User: A histidine sits on a long strand of my target, a ShlB/FhaC/HecB family hemolysin secretion/activation protein from Bartonella. A 77-residue minibinder pairs with that strand.

Target: KYSDNFIMGSRVDVSSRKLAIATFELDHSRKWLGGELSAHIGFHKGLAILGAYDDKEQENATKNSPKGQFSKLSFSLGYVRPFSLKQYNFRYNTLFSGQLSPDTLFSSEQISLGGSSSVRGVREAIYYGNNGAFWRNELSLLLPGFSSNMGHNFMSQFSPYMALDLGAVANDVSKNSFGGRLVGATLGFHATGDITDVDVSYSNILTQSTV

Starting binder: MMRLLVLPIIDPDGDFDIIAFSLIIYDEDDEDEYDYYRRRRERFLRRIRRRLRRRRDRRRRGGRRGPFYLLLFVFFD

Modelled complex:
Amino acid sequence: KYSDNFIMGSRVDVSSRKLAIATFELDHSRKWLGGELSAHIGFHKGLAILGAYDDKEQENATKNSPKGQFSKLSFSLGYVRPFSLKQYNFRYNTLFSGQLSPDTLFSSEQISLGGSSSVRGVREAIYYGNNGAFWRNELSLLLPGFSSNMGHNFMSQFSPYMALDLGAVANDVSKNSFGGRLVGATLGFHATGDITDVDVSYSNILTQSTV
Amino acid sequence: MMRLLVLPIIDPDGDFDIIAFSLIIYDEDDEDEYDYYRRRRERFLRRIRRRLRRRRDRRRRGGRRGPFYLLLFVFFD
């Protein structure tokens, strides 16, 4: 076990890169104004237990060094509302999510912008940091399904949609962050049926600004 | 070594659907490991939520108080 800690005569830090994180979560959902409102708050605290990275054992740590015994607040607020205009049925879906921390975080604990779950238009994260939020908005048109060409029901629902995603991450003075603002837009559709679940979309970044 | 501990604190009469305490221990350099334990926690909590909805849907049992903590789940590696 300890034999792997000695490379080329140098001591490897015995402090592990493991993080131990205690989380306290609150979830609430309710009907509101004809839709479904959901809220989540998480309080996260890093602990120096069970072999986890211990801030006190880091001799050369600065205020810019990542902190294992960090504090972090995470949150999300979502709302999903169906509505109709004349004969057309729509669904509006919005999610505001983010995190706040006074500490310099390891990358695994940071918030990032870019990707299918934050701001669409790029495959991988562009901006990341300790403090930030994103806001996803999606409007779907809910169309009834139709029979297959062979007279069998193939698709029960067809839903073209558009989306607008916005996000911002603060550029902290810590060396672990790369902050900025990002806006992405999406056009797509979902097709669902007895045996089908297909999503096809095109996404592109409208605005990108490094801070 | 213990990697995941989840303690749901459930108040079926309160304002919140779920109150939970959890502990995750992961290697910071291995994001797949972190995602694995996060997803495992989420699946466990989803299962608990599903059981609570079944109890709530059985209205003939009305008036039953829920405990503040139900279950200790510990995953060792």

Expert: All structures and outcomes here are computed, not measured. Each mutant is compared with the parent, the best design so far.

User: Binder Asp17, on the pairing strand, hydrogen-bonds with target Asp27 and Ser29. Does D17Y bind more tightly than the parent?

Expert: Yes, far more tightly in the prediction, and it becomes the parent. Tyr17 trades those bonds for packing against target His28, while binder Phe16 pairs with target Ser29's backbone. Both the ring and the rearranged pairing may help.

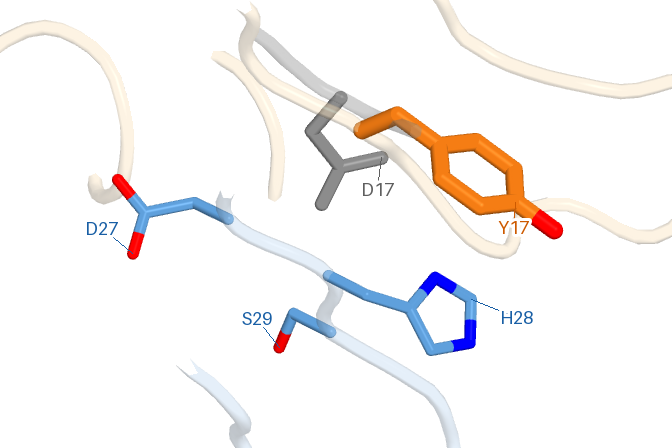
D17Y is shown near target Asp27, His28 and Ser29, with the old side chain gray, the new orange and the target blue. Only one of the repeated predictions is pictured each time, with dashes for its possible hydrogen bonds; the text counts only contacts that most of the models share.

User: Binder Glu28, in a loop, salt-bridges target Arg17 and touches Leu19 and Phe106. Does E28Y weaken binding?

Expert: No, predicted binding is essentially unchanged, so the parent stays. Tyr28 loses the bridge but reaches target Tyr53, and binder Asp27 bridges to target Arg17 instead, perhaps compensating.

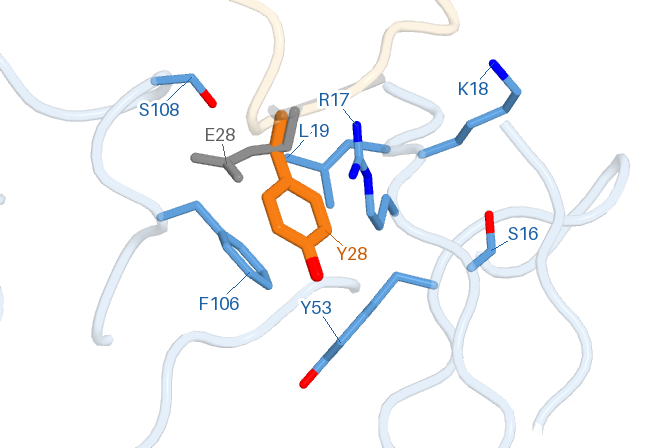
E28Y is shown among target Arg17, Leu19, Tyr53 and Phe106.

User: On the binder's helix, Arg56 salt-bridges target Glu36 and rests against like-charged Lys31. Does R56E hold on more tightly?

Expert: Seemingly not; its modelled grip loosens, so Arg56 stays. Glu56 finds no lasting contact, suggesting that the bridge outweighs any repulsion from the lysine.

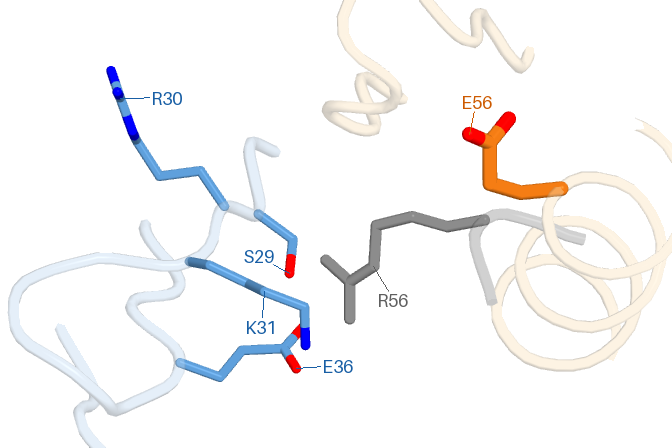
R56E is shown near target Lys31 and Glu36.

User: Binder loop residue Asp29 salt-bridges target Arg17. Is D29N a gain or a loss?

Expert: A predicted wash, and it is not kept. Asn29 still touches the arginine without the charge pairing, so that bridge seems dispensable.

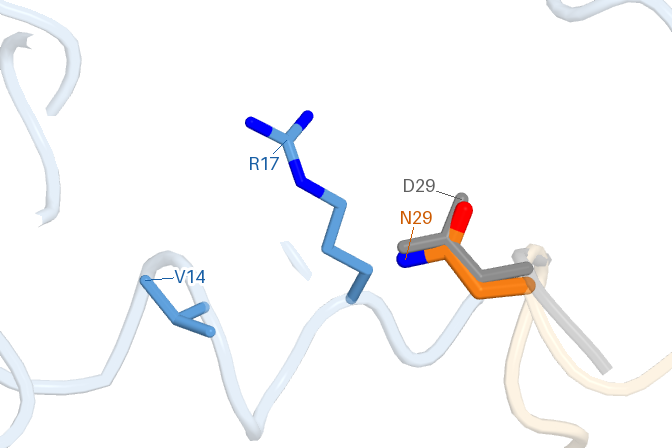
D29N is shown near target Val14 and Arg17.

User: Binder Asp27, ending the strand, only grazes target Arg17 and Lys18. Does D27Q bind more poorly, as my colleague thinks?

Expert: No, computed binding is comparable, and the parent stays. Gln27 meets target Ser16, apparently too peripheral a contact to matter.

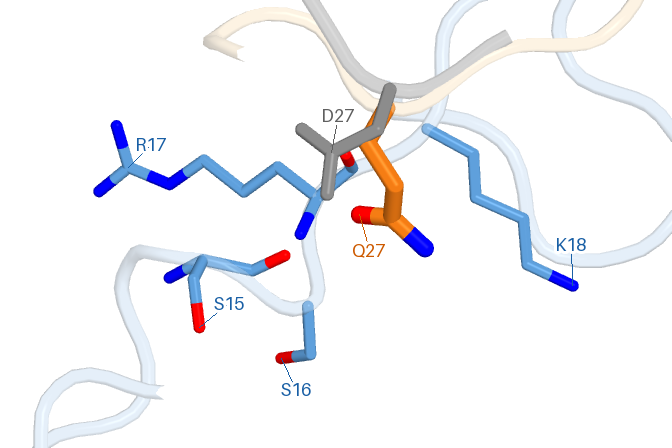
D27Q is shown beside target Ser16, Arg17 and Lys18.

User: Binder Tyr17 lies against target His28. Does Y17K bind more tightly than the parent?

Expert: No, less tightly by prediction, so Tyr17 stays. Lys17 also touches the histidine, but a flexible, charged chain probably suits it less than an aromatic ring does.

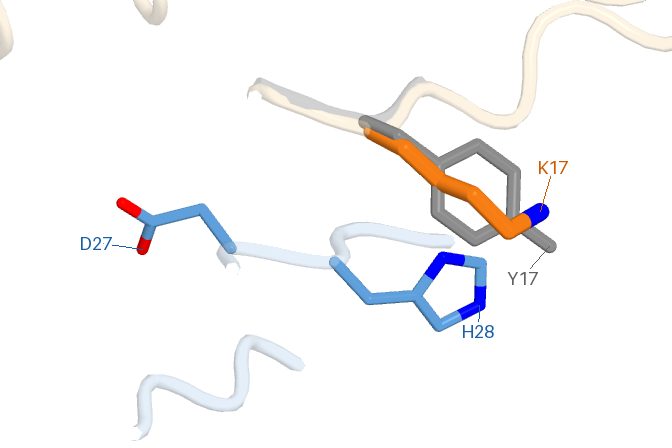
Y17K is shown beside target Asp27 and His28.

User: Binder strand residue Phe16 hydrogen-bonds through its backbone to target His28 and Ser29, and leans on the serine. Does F16L make a weaker binder?

Expert: No, a stronger one in the model, and it becomes the parent. Leu16 keeps the pairing with target Ser29, while binder Asp15 now hydrogen-bonds to target His28. A smaller hydrophobic side chain may let this end settle better.

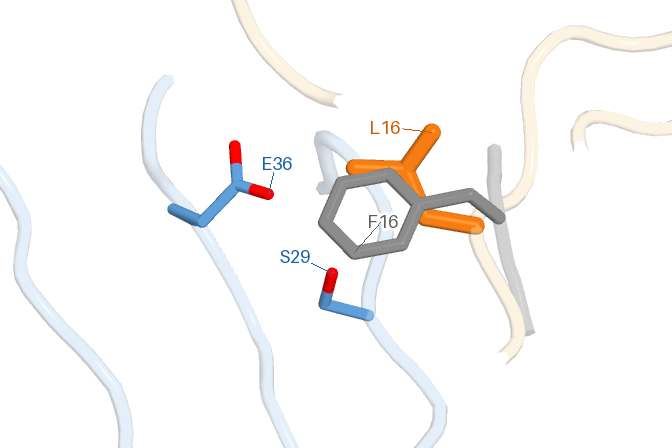
F16L is shown near target Ser29 and Glu36.

User: Binder Glu28 now pairs with target Arg17's backbone and touches Leu19. Does E28Q hold on more tightly?

Expert: Seemingly not; its predicted grip stays similar, and Glu28 remains. Gln28 adds a hydrogen bond and packing with the arginine. Glutamate, tyrosine and glutamine all keep the backbone pairing, which may be what counts.

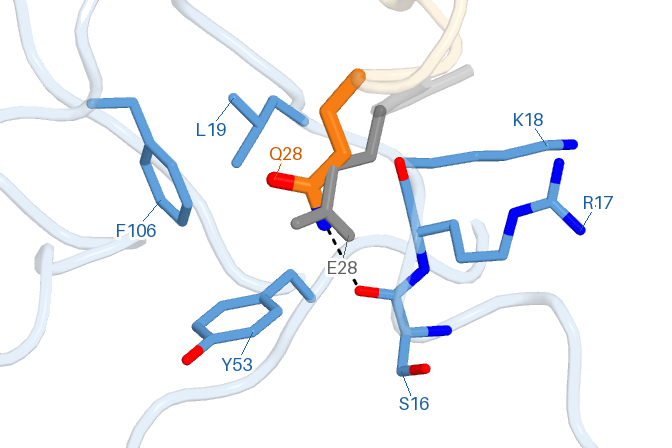
E28Q is shown near target Arg17 and Leu19.

User: Binder Tyr26 pairs with target Leu19 and touches both it and Ile21. Is Y26M a gain or a loss?

Expert: Neither, by prediction, so Tyr26 stays. Met26 loses the isoleucine but keeps both interactions with the leucine, which apparently suffice.

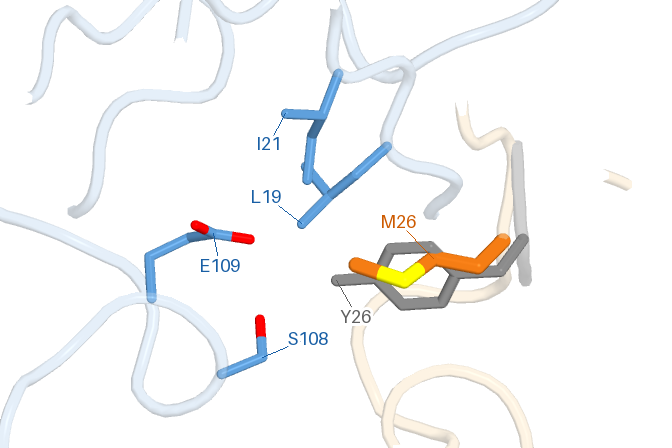
Y26M is shown near target Leu19, Ile21, Ser108 and Glu109.

User: Mid-strand, binder Ser22 pairs with target Thr23. My colleague expects S22Q to bind more poorly. Is that so?

Expert: No, modelled binding is comparable, and the parent stands. Gln22 keeps the same backbone bond, which likely depends little on the side chain.

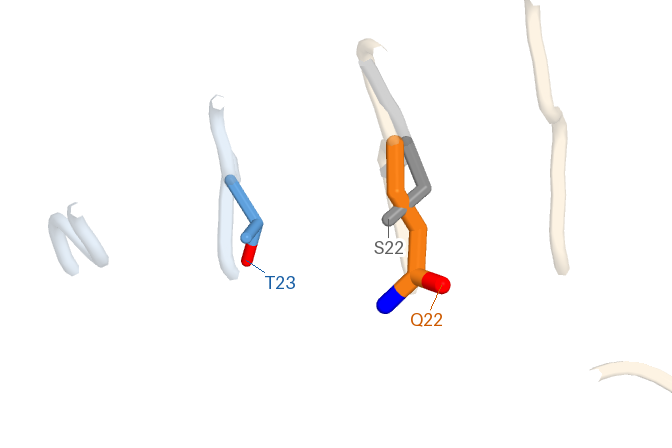
S22Q is shown opposite target Thr23.

User: Binder Ile24 pairs with the backbone of target Ile21. Does I24N bind more tightly?

Expert: No, about as tightly in the prediction, so Ile24 stays. Asn24 preserves the pairing, suggesting that hydrophobicity is not essential here.

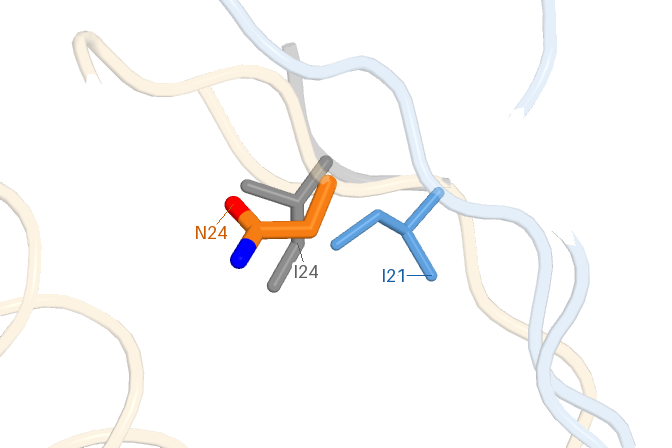
I24N is shown opposite target Ile21.

User: Binder strand residue Leu23 nestles against target Ala22 and Ile49. Does L23F weaken binding?

Expert: No, computed binding hardly changes, and Leu23 stays. Phe23 also reaches target Ala20, Leu47 and Leu50; the contacts don't explain why this brings no gain.

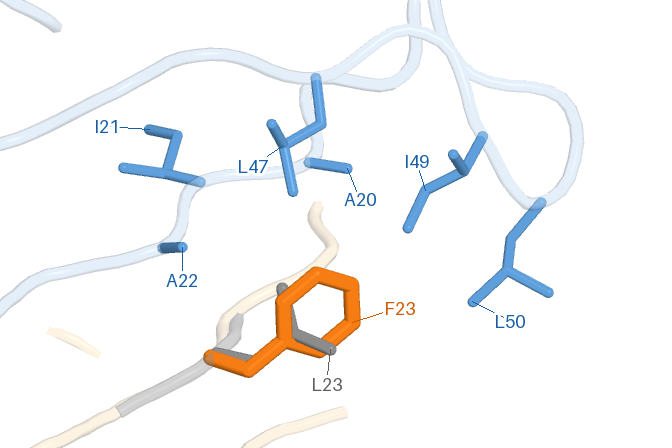
L23F is shown among target Ala20, Ala22, Leu47, Ile49 and Leu50.

User: Further along, binder Ile25 touches target Ala20 and Leu50. Does the I25Y mutant hold on more tightly?

Expert: Seemingly not; its modelled grip is similar, so it is set aside. Tyr25 adds contacts with target Lys18 and Ala52 and a hydrogen bond to Leu50's backbone. That bond may merely replace one with water.

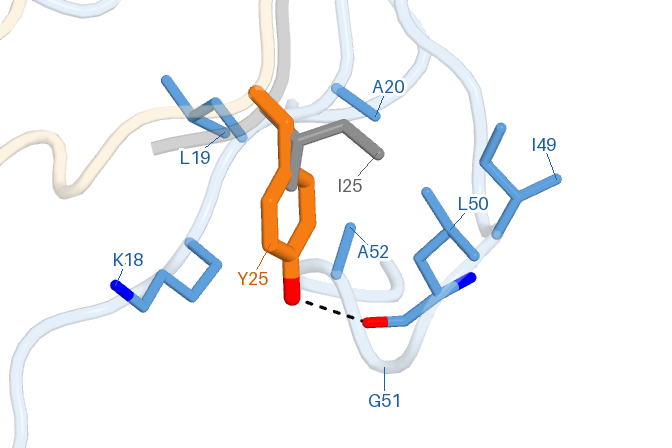
I25Y is shown among target Lys18, Ala20, Leu50 and Ala52.

User: Binder strand residue Ile19 rests on target Phe24. Is I19M a gain or a loss?

Expert: A wash in the model, so Ile19 remains. Met19 touches the same ring, probably supplying equivalent hydrophobic packing.

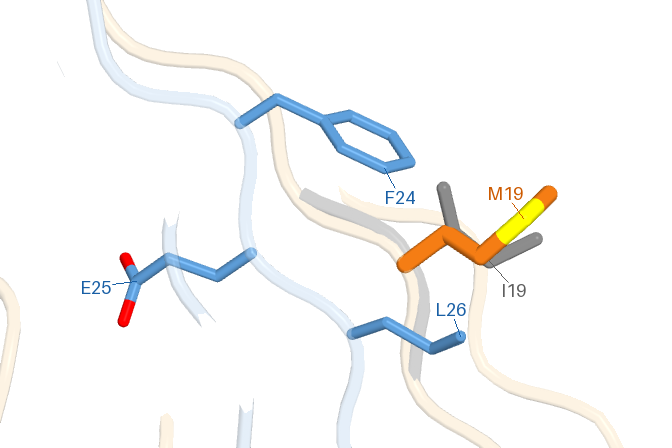
I19M is shown beside target Phe24, Glu25 and Leu26.

User: Back at binder Ile24, paired with target Ile21, is my colleague right that I24V binds more poorly?

Expert: No, predicted binding is comparable, and the parent stays. Valine keeps the pairing, as asparagine does, again pointing to a backbone role.

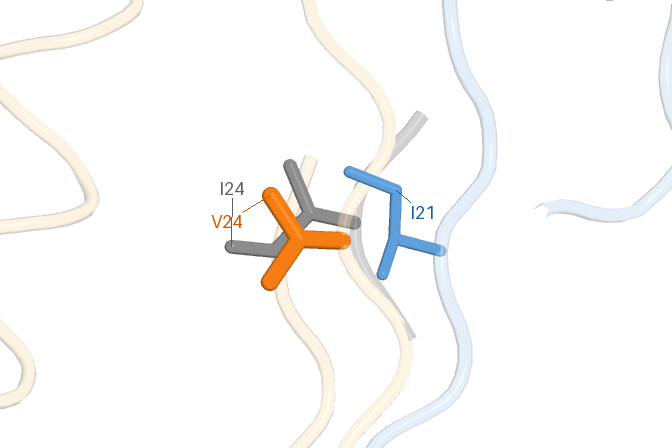
I24V is shown opposite target Ile21.

User: Binder Asp35, on the helix, has no stable contact with the target. Does D35F bind more tightly than the parent?

Expert: Yes, it is predicted to, and it becomes the parent. Phe35 lies against Ser108 in a target helix. The ring probably extends the interface across a gap that the short, charged aspartate leaves open.

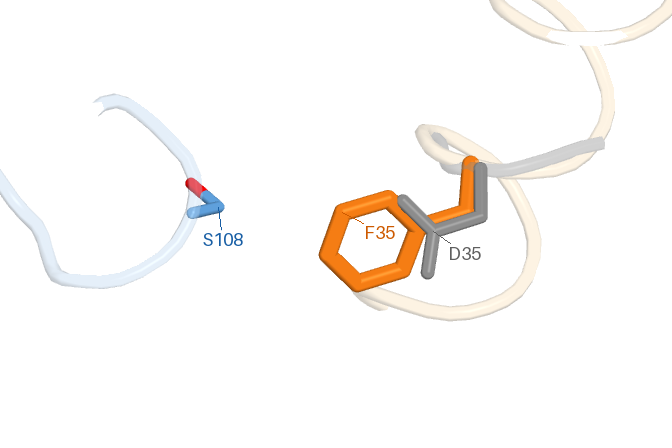
D35F is shown beside target Ser108.

User: Binder Leu16 pairs with the backbone of target Ser29. Does L16K make a weaker binder?

Expert: Yes, far weaker by prediction, so Leu16 stays. Lys16 keeps the pairing and even salt-bridges target Glu36, but binder Asp15 loses its hydrogen bond to target His28, and binder Asp27 its bridge to target Lys18. These shifts don't clearly explain so large a drop; removing water from lysine's charge may cost more than the new bridge returns.

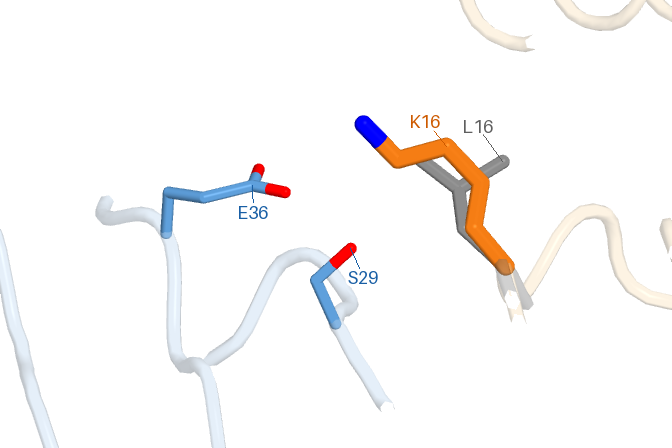
L16K is shown near target Ser29 and Glu36.

User: Which design is best overall, and what does this target want?

Expert: The best is F16L/D17Y/D35F, predicted to bind far better than the start, with a confidently modelled interface.

Its sequence: MMRLLVLPIIDPDGDLYIIAFSLIIYDEDDEDEYFYYRRRRERFLRRIRRRLRRRRDRRRRGGRRGPFYLLLFVFFD

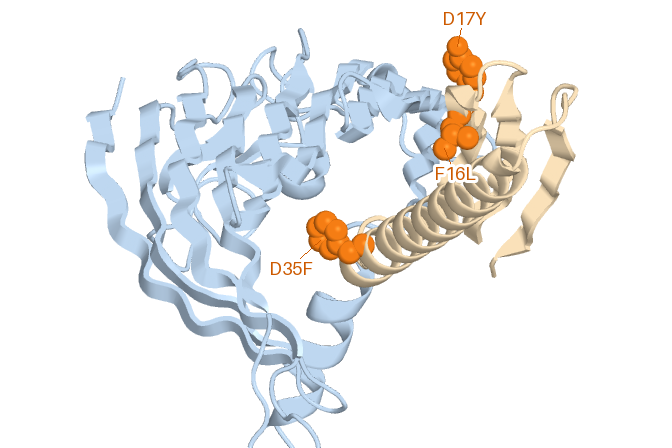
The final complex shows the target in pale blue, the binder in pale orange and the side chains changed from the start as orange spheres.

The predictions favor a binder strand whose even positions from 16 to 28 pair, backbone to backbone, with the target from Ser29 to Arg17. Between them, hydrophobic binder residues at 19, 21, 23 and 25 cover target Phe24, Ala22 and Ala20. The edits tried from binder position 19 to 29 change little, even when they add contacts.

Side chains matter more near target His28 and on the binder's helix. In the binder, the predictions favor leucine over phenylalanine at 16, an aromatic tyrosine at 17 against target His28, phenylalanine at 35 against target Ser108, and arginine at 56 to pair with target Glu36. They argue against lysine at binder position 16, aspartate or lysine at 17, and reversing the charge at 56.